# Mutating a minibinder against a GatB/YqeY domain protein

The target was a GatB/YqeY domain-containing protein from Bacillota.

Target sequence: MNLTERLNEDMKQAMKNKDKFRLSVIRMIRSSIKNLEIEQKRTLDDGEVLDILQREVKQRKDSLQEFTKAGRDDLAADVQAEVNIISEYLPEQMTEEEIKAVVQQTIQEVGASSKADMGKVMGALMPKVKGRADGRLVNQIVQQFLQ

Starting binder: MARSISEEDLEFLLRIQSRKYGVSEEELRREYEKFRRRQGFEGDYTFSEFFFFVFLFELLRRRRRRR

All structures and binding effects here were predicted by computation, and none was tested experimentally.

## R3L and F51Y

Predicted binding was stronger with R3L and F51Y. In the binder's N-terminal loop, Leu3 gave up arginine's salt bridge to target Asp78 and lay against Lys20 and Phe21, while binder Ala2 gained a backbone hydrogen bond to that aspartate. On helix 3, Tyr51 kept the ring against target Gln59 and Arg60, reached Val79 and hydrogen-bonded to Ser63. Either mutation could have helped, and this mutant became the current lead.

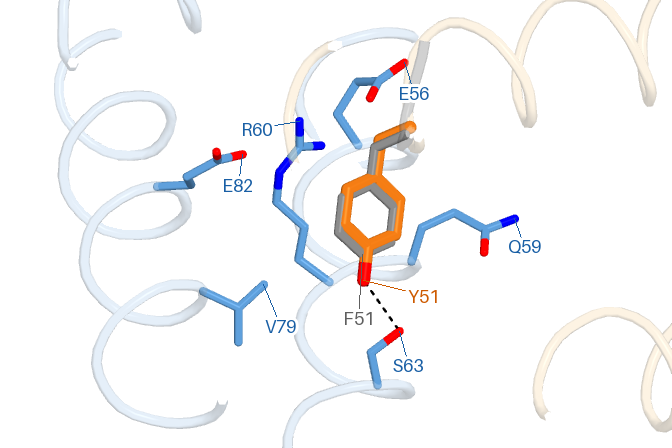
F51Y near target Gln59, Arg60, Ser63 and Val79, with the old side chain gray, the new one orange and target residues blue. Throughout, dashed lines are the polar contacts of just the one model drawn; the text goes by what most predictions agree on, which may be fewer bonds.

## L3H, F12R, F47Y and L56F

Combining L3H, F12R, F47Y and L56F made predicted binding much weaker. The mutant could not be placed reliably. Binder Phe12 and Phe47 had both covered target Phe67 and Leu75, so adding charge and polarity over that hydrophobic patch may have hurt.

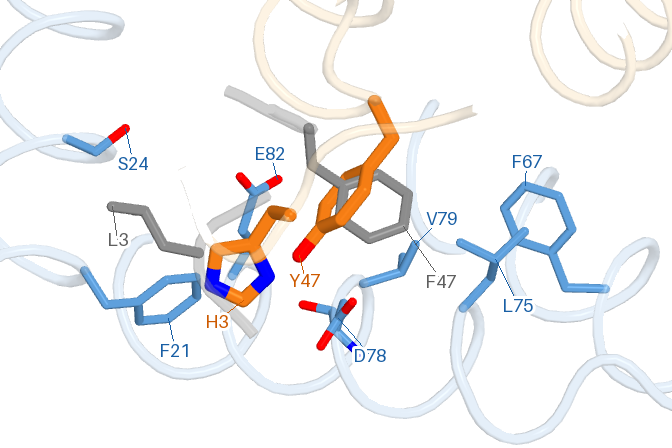
F47Y and L3H with target Phe21, Phe67, Leu75 and Asp78.

## I16V, Q17N, F47R and R62M

The I16V, Q17N, F47R and R62M mutant was predicted to bind far more weakly. Binder Arg47 formed salt bridges with target Asp78 and Glu82 but left Phe67, Leu75 and Val79. Binder Val16 also lost target Phe67. The new charge pairs apparently could not replace nonpolar packing.

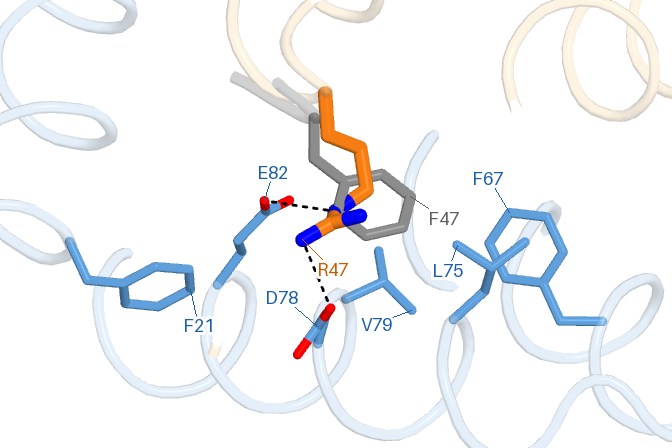
F47R among target Phe67, Leu75, Asp78, Val79 and Glu82.

## F12L, F47V, E49M and F52V

Predicted binding weakened sharply with F12L, F47V, E49M and F52V. Three binder rings became smaller side chains: Leu12 lost target Leu75, Val47 only grazed the surface, and Val52 retained just target Met28. Binder Met49 settled against that methionine too, seemingly too little to compensate.

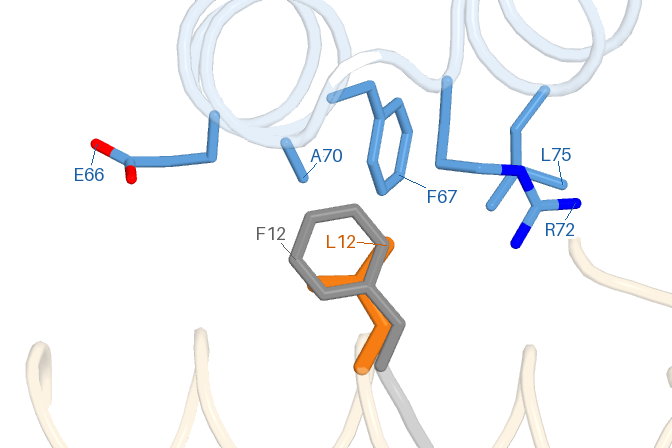
F12L beside target Phe67, Ala70, Arg72 and Leu75.

## Q17L, K20L, F41V and F52A

Together, Q17L, K20L, F41V and F52A gave much weaker predicted binding. Binder Ala52 could not span target Ser31, Ser32 and Asn35 as phenylalanine had. The binder also lost Lys20's hydrogen bond to target Gln59 and Phe41's contact with target Met28, so the cost may have been shared.

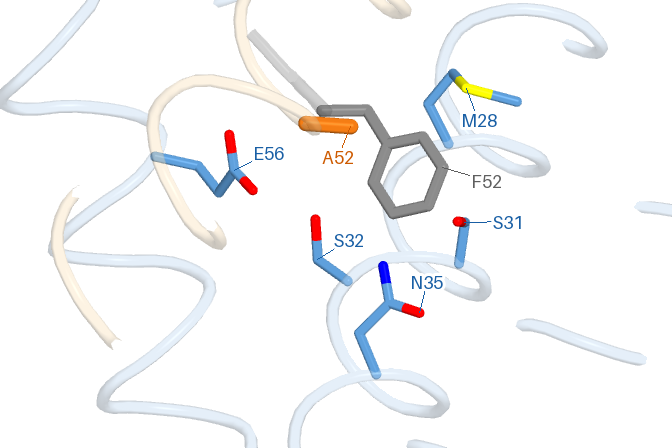
F52A facing target Met28, Ser31, Ser32 and Asn35.

## F12Q, I16L, F52M and F55I

With F12Q, I16L, F52M and F55I, predicted binding was far weaker. Binder Gln12 lost target Ala70 and Leu75, and binder Leu16 lost target Phe67, suggesting poorer cover of the hydrophobic patch. On helix 3, Met52 preserved most of the ring's contacts, but Ile55 moved from target Ser32 and Ile52 to Arg55, Glu56 and Gln59.

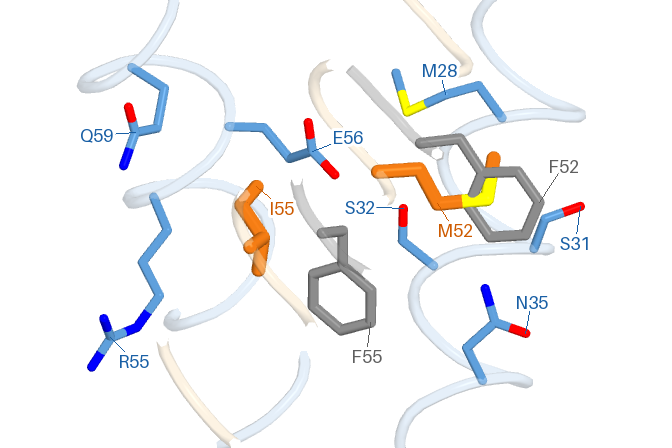
F52M and F55I with target Met28, Ser32, Arg55 and Glu56.

## D9I, Y51D, F52L and F55T

D9I, Y51D, F52L and F55T greatly weakened predicted binding. No dependable arrangement emerged, leaving the new contacts unknown. The mutations stripped three aromatic rings from binder helix 3 and removed Asp9, the salt-bridge partner of target Arg72.

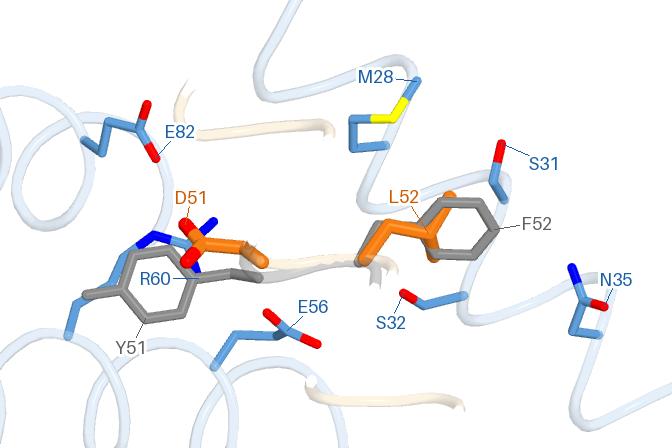
Y51D and F52L, overlaid on the current lead's pose, near target Met28, Ser32 and Arg60.

## F52H and F55Y

The pair F52H and F55Y left predicted binding much weaker. Binder His52 hydrogen-bonded to target Ser31 and Ser32 but lost Met28 and Asn35. Binder Tyr55 exchanged target Ser32 and Ile52 for Arg55. Both stayed aromatic, which suggests that added polarity was unwelcome in at least one position.

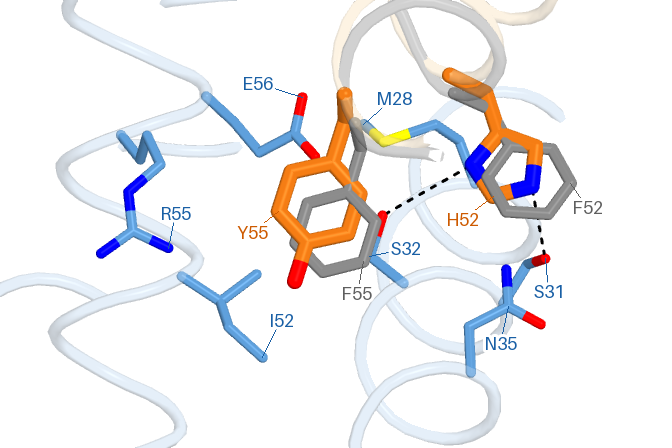
F52H and F55Y near target Met28, Ser31, Ser32, Ile52 and Arg55.

## D9G, L13V, Y21R and F55Q

Much weaker predicted binding followed D9G, L13V, Y21R and F55Q. Binder Gly9 lost the salt bridge to target Arg72, although binder Glu8 picked one up. Binder Gln55 traded packing against target Ser32 and Ile52 for hydrogen bonds to Glu56 and Gln59, plausibly a poor exchange because polar groups must shed water to pair.

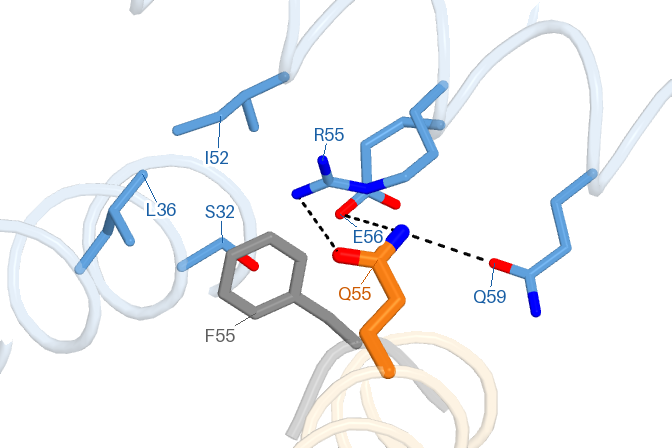
F55Q with target Ser32, Ile52, Glu56 and Gln59.

## L3K and F41H

Predicted binding was weaker for L3K and F41H. Binder Lys3 restored a salt bridge to target Asp78, but left Lys20 and Phe21, and the neighboring contacts made by binder Met1 and Ala2 disappeared. Binder His41 also let go of target Met28, so either loop could have been responsible.

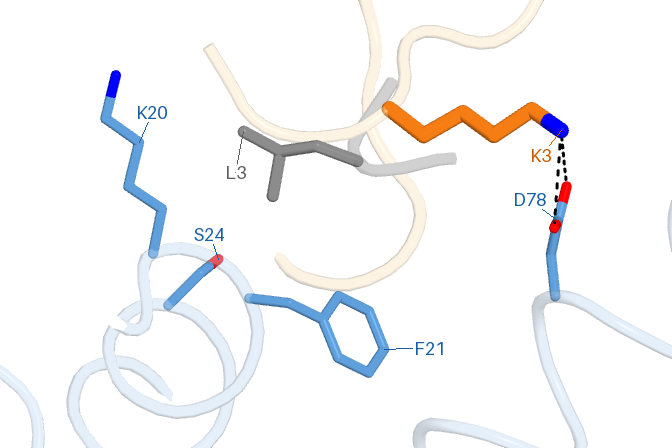
L3K beside target Lys20, Phe21 and Asp78.

## R19K, Y21I, F41L and E58I

R19K, Y21I, F41L and E58I weakened predicted binding. None of the new side chains held a steady target contact. Even the conservative R19K lost the salt bridge to target Glu66, while F41L lost packing against target Met28 and E58I removed a hydrogen bond to target Gln59.

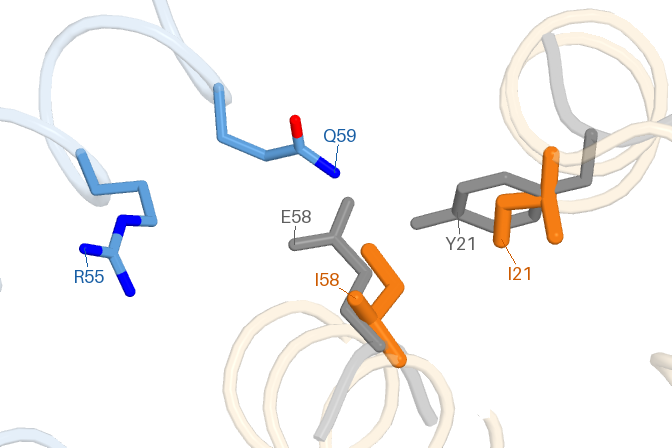
E58I and Y21I near target Arg55 and Gln59.

## Q17M and E49S

The Q17M and E49S mutant had far weaker predicted binding. Binder Gln17 had only brushed target Gln59 and Ser63, and binder Glu49 was similarly marginal. Hydrogen bonds from binder Ala2 and Lys20 vanished elsewhere, but the local contacts did not explain so large an effect.

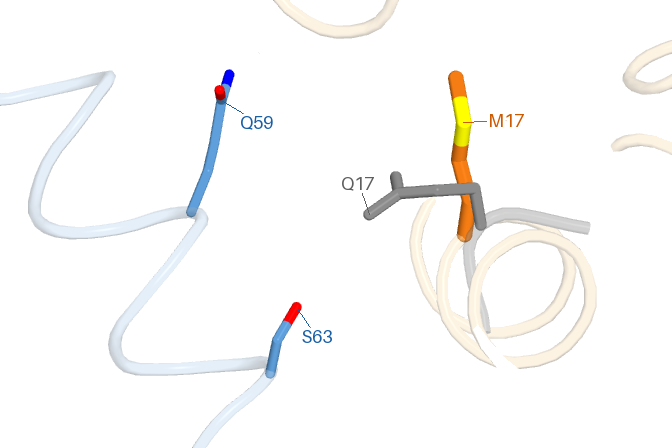
Q17M beside target Gln59 and Ser63.

## F47I, S48A, V54I and L59R

With F47I, S48A, V54I and L59R, predicted binding was stronger. Binder Arg59 formed a salt bridge with target Glu39, which leucine could only rest against, and also contacted Leu36. Binder Ile47 left target Phe67 and Leu75 but kept nonpolar bulk against Asp78, Val79 and Glu82.

Binder Ala48 lost serine's hydrogen bond to target Ser24 while retaining the backbone bond to Glu82, and binder Ile54 stayed on target Gln59. Elsewhere, binder Tyr21 gained a hydrogen bond to that glutamine, and binder Glu58 paired with target Arg55. Better charge matching may have helped, though no mutation was isolated. All four were carried forward in the current lead.

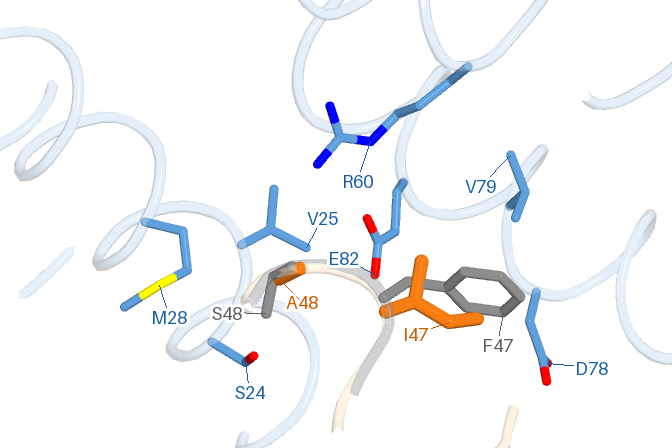
S48A and F47I with target Ser24, Met28, Asp78, Val79 and Glu82.

## Y21F and Q39F

Y21F and Q39F left predicted binding essentially unchanged. Without the hydroxyl, binder Phe21 lost the hydrogen bond to target Gln59, while binder Phe39 merely skimmed target Asn35. That bond probably mattered little, and neither mutation was kept.

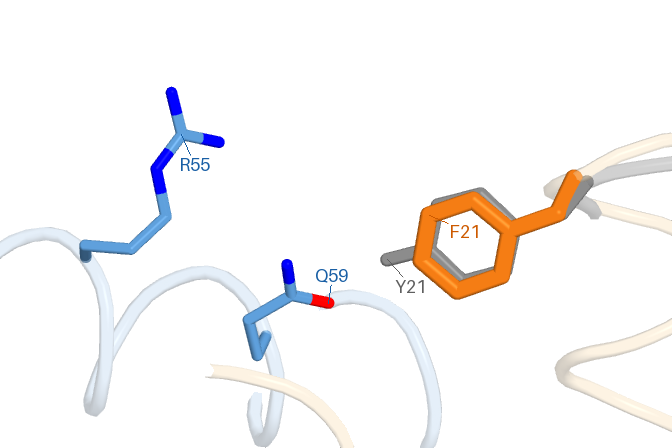
Y21F near target Arg55 and Gln59.

## D9M and I16S

Predicted binding became much weaker with D9M and I16S. Binder Met9 lay against target Phe67 and Leu75 but could not form aspartate's salt bridge to Arg72. The small, polar binder Ser16 lost isoleucine's packing against target Glu66 and Phe67. Both changes could have loosened helix 1.

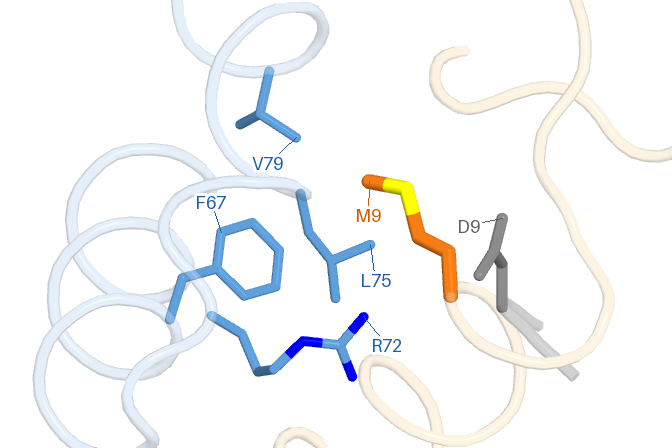
D9M among target Phe67, Arg72 and Leu75.

## D9H, I54S, F55L and E58Q

D9H, I54S, F55L and E58Q produced far weaker predicted binding. The modeled placement was too uncertain to interpret. The binder had lost the acidic partners of target Arg72 and Arg55, along with nonpolar bulk on helix 3.

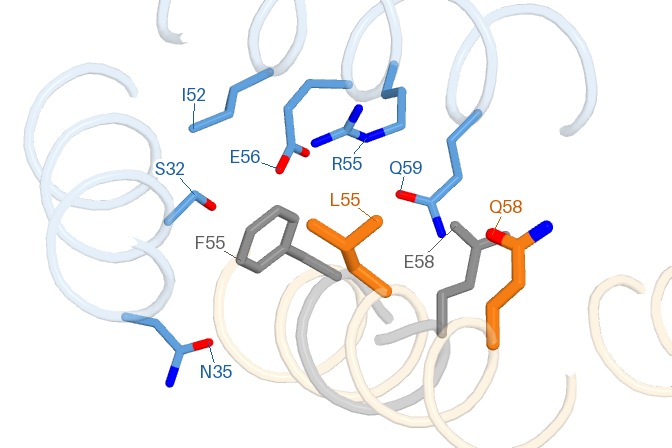
F55L and E58Q with target Ser32, Ile52, Arg55 and Gln59.

## L3D, E49Q, Y51L and R62M

The mutant carrying L3D, E49Q, Y51L and R62M was predicted to bind much more weakly. It found no reliable position on the target. Possible causes included losing binder Tyr51's ring and hydrogen bond, and placing the acidic binder Asp3 near target Asp78.

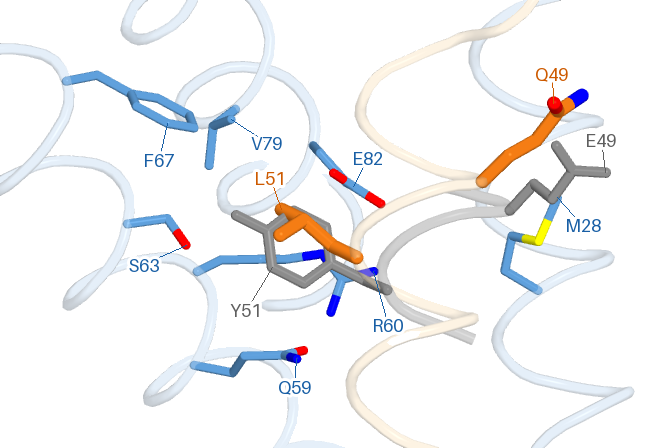
Y51L and E49Q near target Met28, Gln59, Arg60 and Ser63.

## F41D, F52V, F55L and R59K

Predicted binding came out weaker for F41D, F52V, F55L and R59K. Each mutation shed target contacts: F41D lost Met28, F52V lost Ser31 and Ser32, and F55L swapped Ser32 and Ile52 for Glu56. Binder Lys59 kept the positive charge but no longer bridged to target Glu39, perhaps lacking arginine's reach.

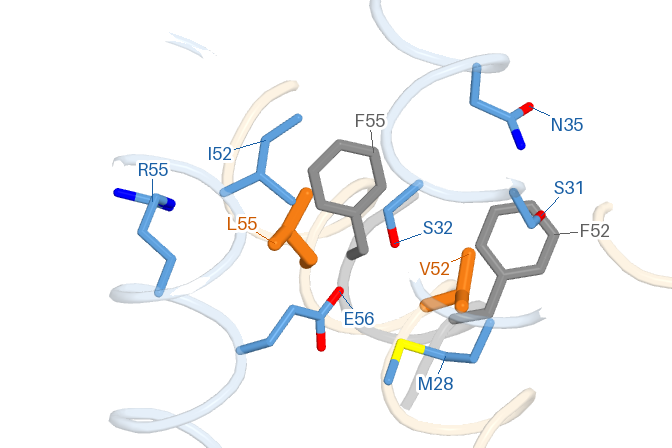
F52V and F55L facing target Met28, Ser32, Ile52 and Glu56.

## A2P, F12L, L13M and R61L

After A2P, F12L, L13M and R61L, predicted binding was about the same. Binder Leu12 lost target Leu75, but binder Met13 picked it up, possibly compensating. Binder Pro2, which has no backbone NH, lost the hydrogen bond to target Asp78, and position 61 stayed off the interface. The current lead was retained.

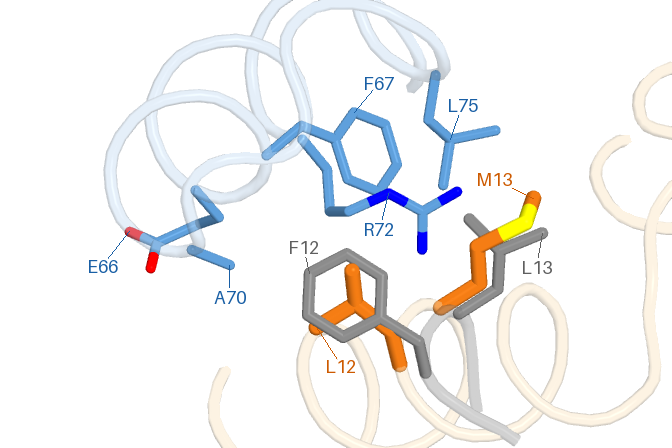
F12L and L13M beside target Phe67, Ala70, Arg72 and Leu75.

## R3L, F47I, S48A, F51Y, V54I and L59R together

The best design overall carried these six mutations, with a confidently modeled interface and stronger predicted binding than the starting binder.

Final binder: MALSISEEDLEFLLRIQSRKYGVSEEELRREYEKFRRRQGFEGDYTIAEFYFFIFLFERLRRRRRRR

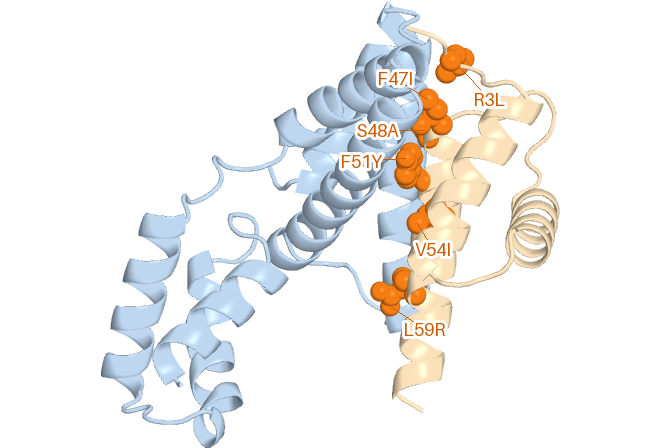
The final complex, with the target pale blue, the binder pale orange and side chains that differ from the start as orange spheres.

## What this target wants from a binder

The predictions favored nonpolar cover of the target patch around Phe67 and Leu75, supplied by binder Phe12, Leu13 and Ile16, with a Leu12 and Met13 combination tolerated. On binder helix 3, they favored isoleucine or phenylalanine at 47, Tyr51 toward target Ser63, and Phe52 and Phe55 across target Met28, Ser32 and Ile52. In the binder's loops, they favored hydrophobic Leu3 and Phe41.

Around that core, the preferred design paired binder Asp9, Arg19, Glu58 and Arg59 with target Arg72, Glu66, Arg55 and Glu39, respectively. Because mutations always came in groups, these individual preferences remain inferences. The predictions argued most consistently against shrinking binder Phe52 or Phe55, or trading core packing for new polar contacts.